# Fitting a nanobody to ribosomal protein bL21

How can a binder grip a surface that mixes acidic side chains, hydrophobic groups and exposed backbone? Each needs a different partner to make up for the water it loses, and that is the problem at this site on large ribosomal subunit protein bL21. All structures and binding effects here are computed, not measured.

Target: MYAVFQSGGKQHRVAEGQTVRLEKIEVAPGESVEFGDILMVSNGEDVKIGTPFVSGGKVTAEVVTHGRGEKVKIVKFRRRKHSRTQMGHRQWFTEVKITGISA

Starting nanobody: QVQLQESGGGSVQAGGSLTLSCAASGYIDEKWNMGWFRQAPGKENEGVAAIYRKFGALTYADSVKGRFTISRDNAKDTVYLRMNSLKPEDTAIYYCASSRNLLPRSGDADYWGQGTQVTVSS

Here is the predicted structure of the unmutated complex.
């Protein structure tokens, strides 16, 4: 069973028990959150597609931790000088464990 | 400045239902989270439910899960708390709150309404 939900302008395909990194949500670790913007839910052969959201669709998760993501490497290439410049950019994330999917 | 106005409080018998409303005025964008807190006589302020608008995410206190539903009217700056299967222990002053920071258990927020009384009799 899996679902696709929308959060922070991004879509996430998840299954129960999976950990997922989301844009930081100011919720303490150990707290539960509920996502209601469910684009689809699949239970093997039974697939529900939202218009745009699945009515009664819900994904529940527990906040595991907050952190900063890995730096994104940026590579520059110059024709007259061959040089490689790497820059790191970090974004805060919230890691959640999916505890339930229902529709 | 954000101003919050609660409505919908009152008295009901146990098992009854009420819906609270919180109308917000002033500048509010998707970064402002809104929620409900309650304070019973002699008890600490307790977070009841919150909406994290940007994320489409909701939180509920364990004591109200399955009985209360928080929702938002996207066309209006109004947040609702539908309270079903009310119990005497739900008796409290209910406050609407708004903050950019998380509120569900801390009882801390940038803006507060004046509160609306909910009384549930046995």
């Amino acid at each position: 069973m899996y679902a696709v939900f929308q959060s922070g302008g991004k879509q996430h395909r998840v299954a129960e028990g999976q950990t997922v990194r989301l844009e930081k949500i100011e919720v303490a670790p150990g707290e539960s959150v509920e996502f209601g913007d469910i684009l689809m839910v699949s239970n093997g052969e039974d697939v529900k597609i939202g218009t745009p959201f699945v009515s009664g669709g819900k994904v529940t998760a527990e906040v595991v931790t907050h952190g900063r993501g890995e730096k994104v490497k940026i590579v520059k290439f110059r024709r007259r000088k061959h040089s490689r410049t790497q820059m790191g950019h970090r974004q805060w994330f919230t890691e959640v464990k999916i505890t339930g999917i229902s529709a | 400045q954000v101003q919050l106005q609660e409505s919908g409080g009152g008295s009901v018998q146990a098992g009854g239902s009420l819906t609270l409303s919180c109308a917000a005025s002033g500048y509010i964008d998707e970064k402002w989270n809104m929620g409900w807190f309650r304070q019973a006589p002699g008890k600490e302020n307790e977070g009841v439910a919150a909406i994290y608008r940007k994320f489409g995410a909701l939180t509920y206190a364990d004591s109200v899960k399955g009985r209360f539903t928080i929702s938002r009217d996207n066309a209006k700056d109004t947040v609702y708390l539908r309270m079903n299967s009310l119990k005497p222990e739900d008796t409290a002053i209910y406050y609407c709150a708004s903050s950019r920071n998380l509120l569900p258990r801390s009882g801390d927020a940038d803006y507060w309404g004046q509160g609306t009384q909910v009384t549930v009799s046995s």

Numbering is sequential along each chain, not by an antibody scheme. Each variant is built on the best design so far, called the parent.

## 1. p.Phe55Gln

Problem: What happens when glutamine replaces a ring in the binder's CDR2 loop?

Solution: p.Phe55Gln improves predicted binding and is kept. Gln55 retains the backbone hydrogen bond to target Ser7 and contact with Glu23 and Ile25, but trades packing against Lys24 for a hydrogen bond to its backbone. An amide probably suits this partly polar spot better.

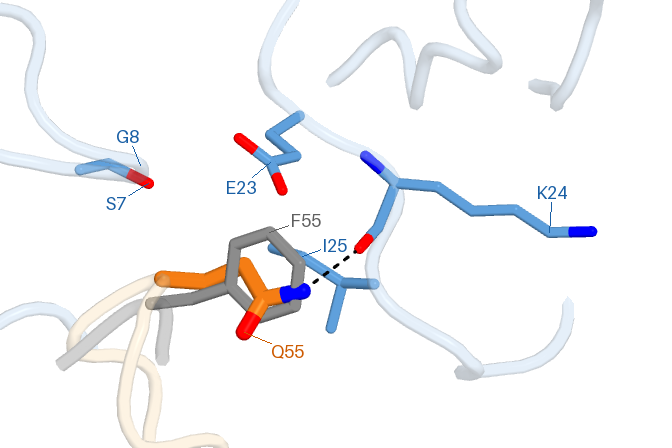
p.Phe55Gln, with the old side chain gray, the new one orange, and target residues including Ser7, Lys24 and Ile25 blue. These views use one predicted model apiece and draw its polar contacts as dashes; the text goes by what most predictions agree on, which may be fewer bonds.

## 2. p.Met34Ile and p.Lys54Arg

Problem: How do two conservative mutations, in CDR1 and CDR2, fare together?

Solution: With p.Met34Ile and p.Lys54Arg, the variant comes out ahead in the prediction and becomes the parent. Arg54 preserves lysine's contacts with target Gly8 and Glu23, including the Glu23 salt bridge, and adds a hydrogen bond to Gly8's backbone, while binder Gln55 loses its Glu23 packing. Binder residue 34 never steadily touches the target. Arginine is the likelier contributor, but neither mutation is isolated.

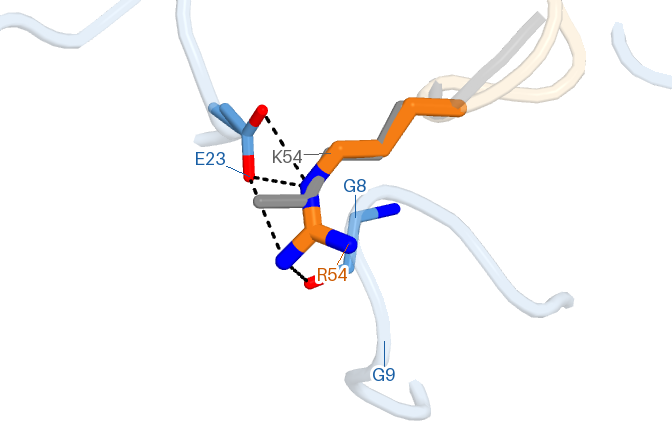
p.Lys54Arg beside target Gly8, Gly9 and Glu23.

## 3. p.Arg54Val and p.Gly56Phe

Problem: What if CDR2 becomes more hydrophobic?

Solution: Together, p.Arg54Val and p.Gly56Phe greatly reduce predicted binding. No reliable pose emerges. Valine cannot form the salt bridge to target Glu23, and phenylalanine may crowd the loop.

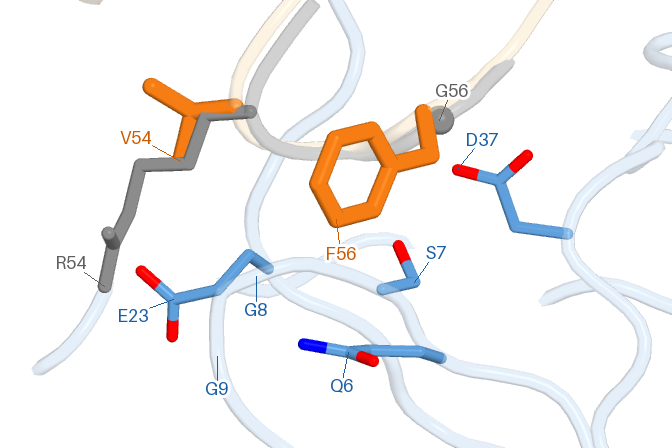
p.Arg54Val and p.Gly56Phe with target Gln6, Gly8, Glu23 and Asp37.

## 4. p.Arg54Gln

Problem: Can a neutral polar residue stand in for arginine?

Solution: The p.Arg54Gln variant is a much poorer predicted binder. Its backbone still bonds to target Gly8, but arginine's extra hydrogen bond, packing and Glu23 salt bridge disappear. Charge and reach both seem to matter.

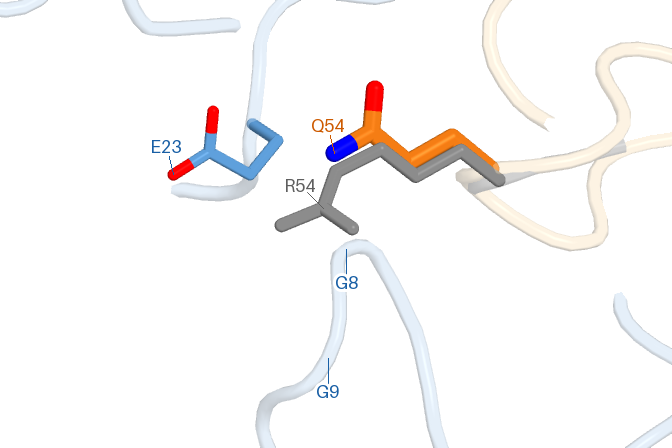
p.Arg54Gln near target Gly8, Gly9 and Glu23.

## 5. p.Tyr52Pro

Problem: What does proline do in place of a CDR2 tyrosine?

Solution: p.Tyr52Pro falls far behind in the prediction. The parent's ring rests on target Ile25 and Val27, and the tyrosine hydrogen-bonds to Glu26's backbone. The variant cannot be placed confidently, perhaps through lost packing or a distorted loop.

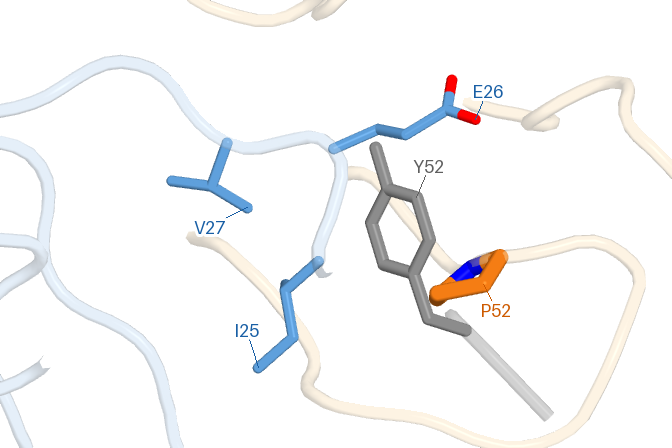
p.Tyr52Pro with target Ile25, Glu26 and Val27.

## 6. p.Gly56Leu

Problem: Binder Gly56 only grazes target residues Glu34 to Asp37, so what does a side chain add?

Solution: Predicted binding is reduced by p.Gly56Leu. Leucine reaches target Gln6 and Asp37, but binder Ala57 and Asn101 lose their packing against target Ile25 and Glu26, respectively. The bulk may unseat the loop.

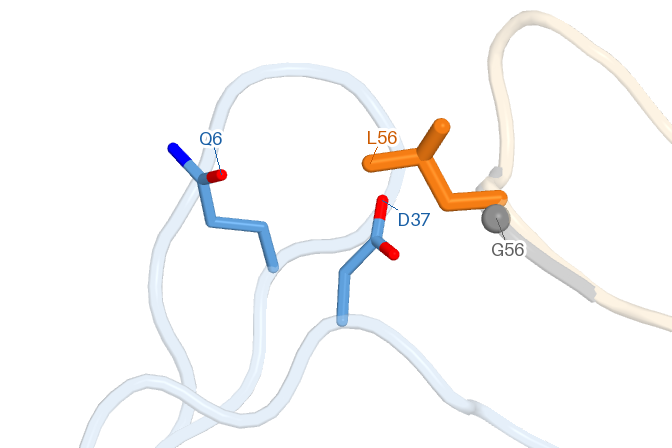
p.Gly56Leu beside target Gln6 and Asp37.

## 7. p.Gly56Val and p.Arg105Gly

Problem: What follows from adding a side chain in CDR2 and removing one in CDR3?

Solution: Combining p.Gly56Val and p.Arg105Gly gives a far poorer predicted binder. Val56 meets target Asp37, but Gly105 gives up the salt bridge to target Glu31, and binder Ala57 loses target Ile25. Either mutation could be responsible.

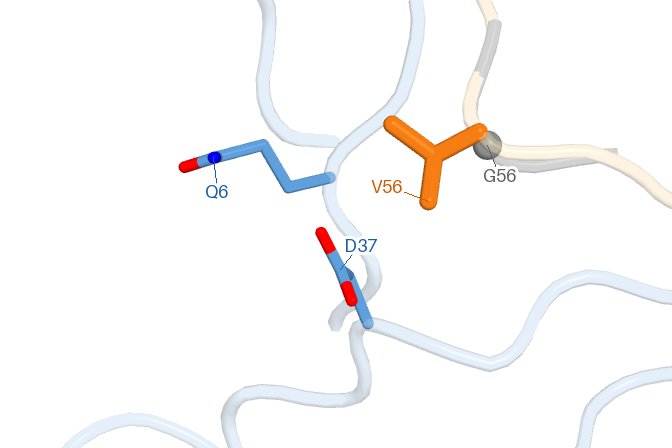
p.Gly56Val with target Gln6 and Asp37.

## 8. p.Arg105Lys

Problem: Does it matter which cation faces target Glu31?

Solution: p.Arg105Lys leaves predicted binding essentially unchanged, and the parent stays. Lysine keeps the salt bridge without arginine's packing, suggesting that charge is the useful feature.

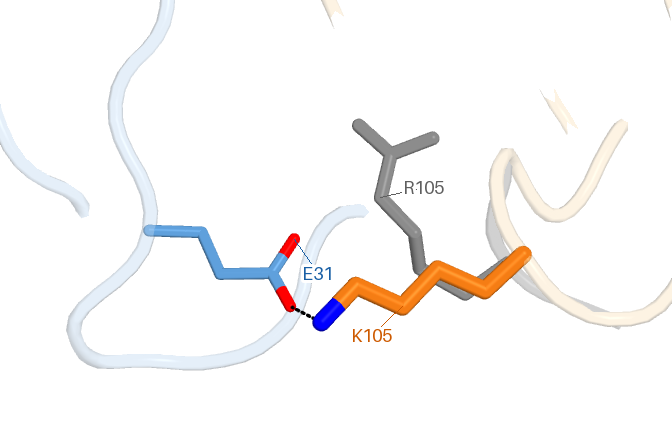
p.Arg105Lys opposite target Glu31.

## 9. p.Gln55Tyr

Problem: How does a ring with a polar tip fare at binder position 55?

Solution: With p.Gln55Tyr, predicted binding is sharply reduced. There is no dependable pose to explain why. Tyrosine may be unable to reproduce glutamine's bond to the backbone of target Lys24.

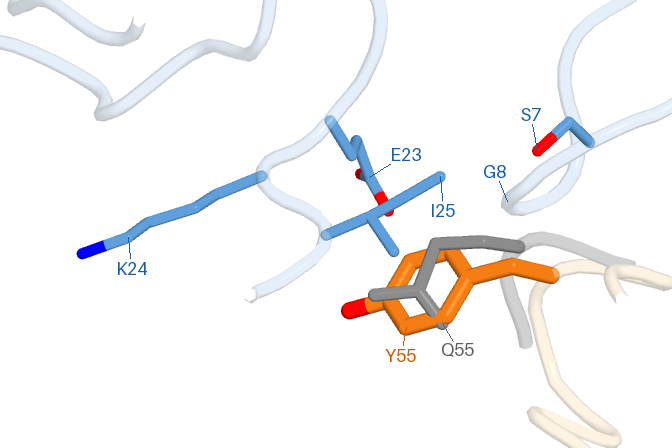
p.Gln55Tyr among target Ser7, Glu23, Lys24 and Ile25.

## 10. p.Tyr52Leu

Problem: Can an aliphatic side chain cover target Ile25 and Val27?

Solution: p.Tyr52Leu comes out far behind in the prediction. Leucine merely brushes both and loses the bond to target Glu26, so it is probably too short. New hydrogen bonds elsewhere, to target Gly36 and Ser32, do not compensate.

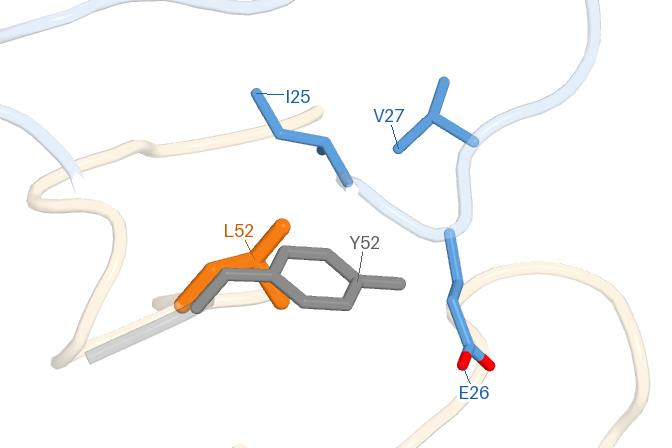
p.Tyr52Leu near target Ile25, Glu26 and Val27.

## 11. p.Ala57Gln

Problem: What if binder Ala57 becomes longer and polar?

Solution: p.Ala57Gln makes a much poorer predicted binder. Alanine's methyl nestles against target Ile25 and Phe35, whereas glutamine only skims them. The nanobody shifts, gaining contacts at target Glu34 and Gly36 but losing those made by its Tyr52. This hydrophobic niche appears too tight for an amide.

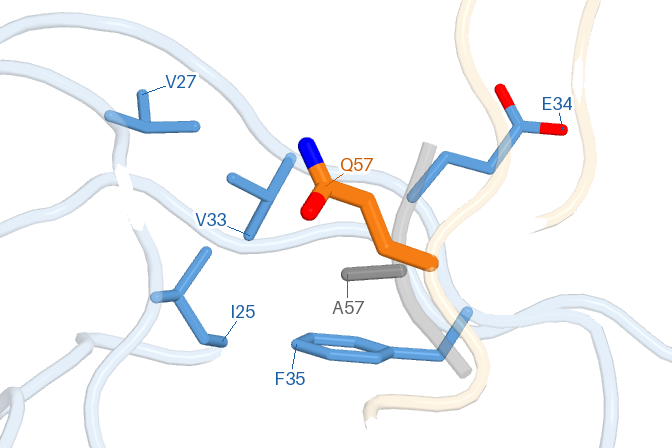
p.Ala57Gln with target Ile25, Val27, Val33 and Phe35.

## 12. p.Leu58Pro

Problem: What does constraining the binder's backbone at position 58 do?

Solution: Predicted binding drops steeply with p.Leu58Pro, and the pose is uncertain. Leu58 pairs backbone to backbone with target Glu34, an arrangement that proline, lacking an amide hydrogen, plausibly disrupts.

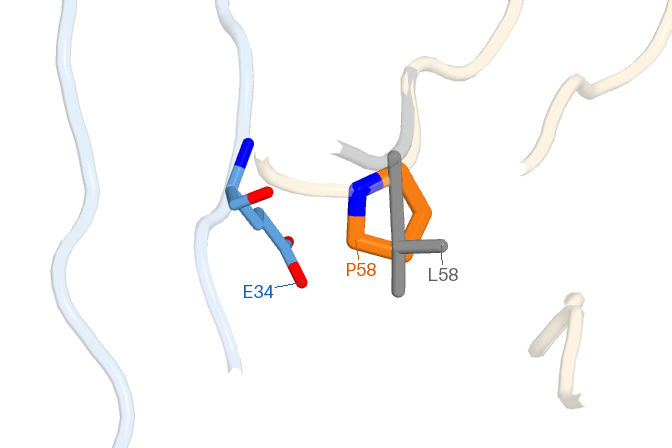
p.Leu58Pro laid onto the parent's pose, beside target Glu34.

## 13. p.Arg54Leu

Problem: Can hydrophobic bulk serve at binder position 54?

Solution: The prediction puts p.Arg54Leu far behind. Leucine hardly reaches target Gly8, and the hydrogen bonds and Glu23 salt bridge are gone. This again suggests a need for a long cation.

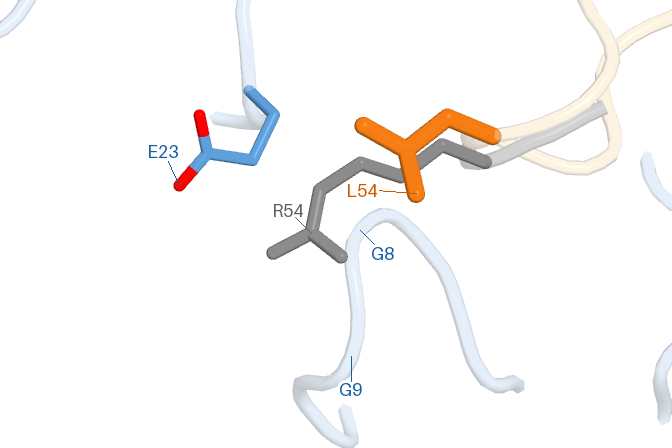
p.Arg54Leu near target Gly8, Gly9 and Glu23.

## 14. p.Ala57Trp

Problem: How does a large aromatic residue suit binder Ala57's hydrophobic surroundings?

Solution: p.Ala57Trp greatly reduces predicted binding. No trustworthy pose is found. Taken with the glutamine result, this suggests that space beside target Ile25 and Phe35 is limiting.

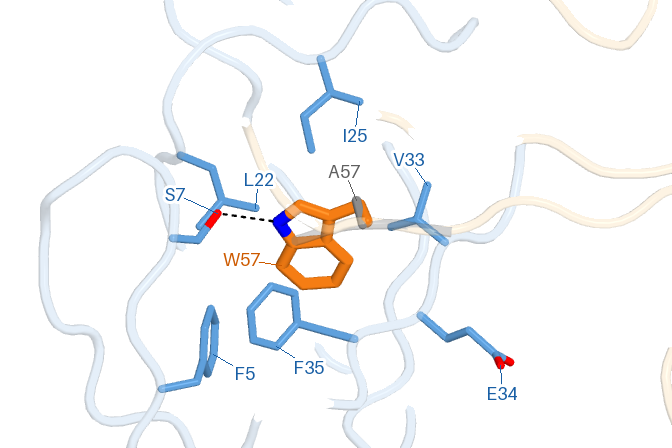
p.Ala57Trp among target Phe5, Leu22, Ile25, Val33 and Phe35.

## 15. p.Thr59Tyr

Problem: What changes when binder position 59 carries its hydroxyl on a ring?

Solution: Predicted binding is about the same with p.Thr59Tyr, which is not kept. Tyrosine holds on to target Val27 and exchanges Val33 for packing and a hydrogen bond with Glu31, apparently an even trade.

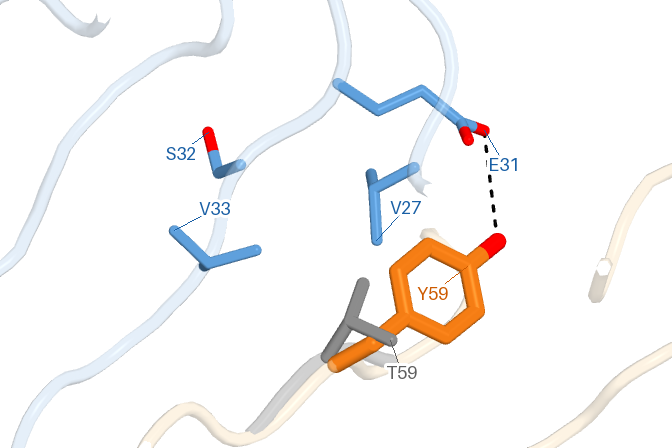
p.Thr59Tyr with target Val27, Glu31 and Val33.

## 16. p.Leu58Met

Problem: What does an unbranched side chain do at binder position 58?

Solution: p.Leu58Met yields a better predicted binder, the new parent. The backbone bond to target Glu34 persists, and methionine adds packing against Glu34 and Phe35. Its flexibility may let it lie along that strand.

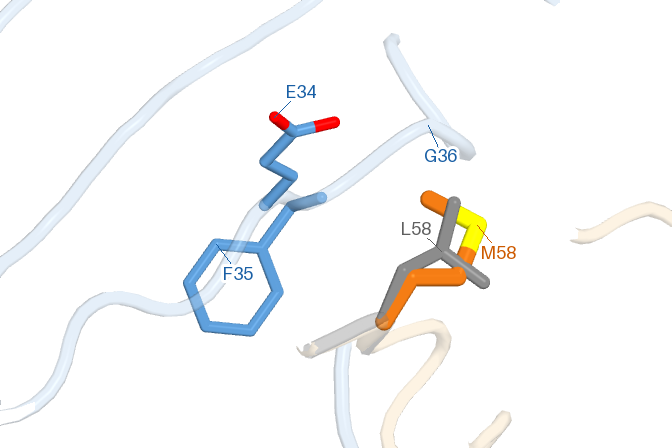
p.Leu58Met beside target Glu34, Phe35 and Gly36.

## 17. p.Tyr52Leu and p.Gly56Asp

Problem: How does leucine at binder position 52 combine with an acid at 56?

Solution: The pair p.Tyr52Leu and p.Gly56Asp lands far behind in the prediction. Leu52 scarcely contacts target Ile25 and Val27. Where this parent's Gly56 bonds to the backbone of target Gly36, Asp56 brings negative charge near target Asp37. Binder Arg54 also loses contacts. Repulsion may contribute, but p.Tyr52Leu was already costly alone.

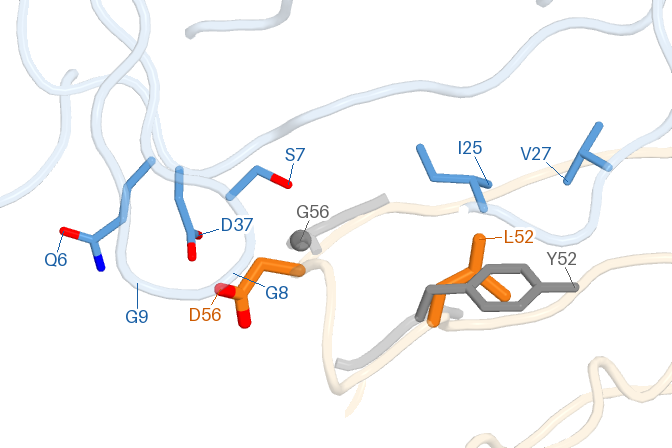
p.Tyr52Leu and p.Gly56Asp with target Ile25, Val27 and Asp37.

## What the predictions favor

The best design carries p.Met34Ile, p.Lys54Arg, p.Phe55Gln and p.Leu58Met. It is a far better predicted binder than the start, with a confidently modelled interface.

Final nanobody: QVQLQESGGGSVQAGGSLTLSCAASGYIDEKWNIGWFRQAPGKENEGVAAIYRRQGAMTYADSVKGRFTISRDNAKDTVYLRMNSLKPEDTAIYYCASSRNLLPRSGDADYWGQGTQVTVSS

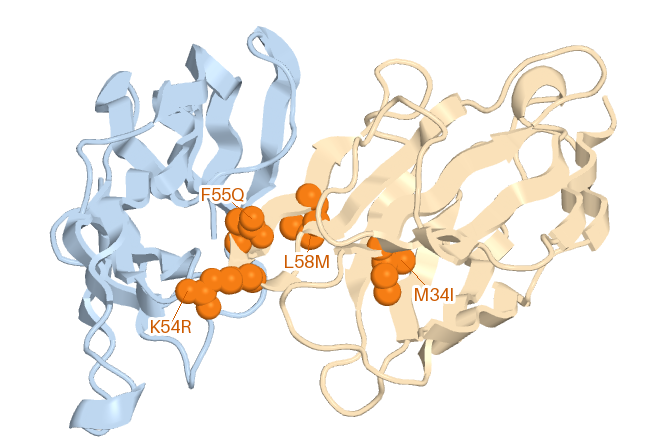
The final complex, with the target pale blue, the binder pale orange and the mutated side chains as orange spheres.

CDR2 carries the interface, bonding to the target's backbone on both sides of a hydrophobic patch. The predictions favor tyrosine at binder position 52 over target Ile25 and Val27, arginine at 54 for Gly8 and Glu23, and an amide at 55 for Lys24's backbone. They also favor glycine at 56, alanine at 57, and flexible methionine at 58 along target Glu34 and Phe35. Binder position 59 accepts threonine or tyrosine, and 105 accepts arginine or lysine opposite target Glu31.

They disfavor losing the ring at binder position 52, removing the charge at 54, an aromatic at 55, added bulk at 56 or 57, and proline at 58. An acid near target Asp37 is also suspect, though untested alone.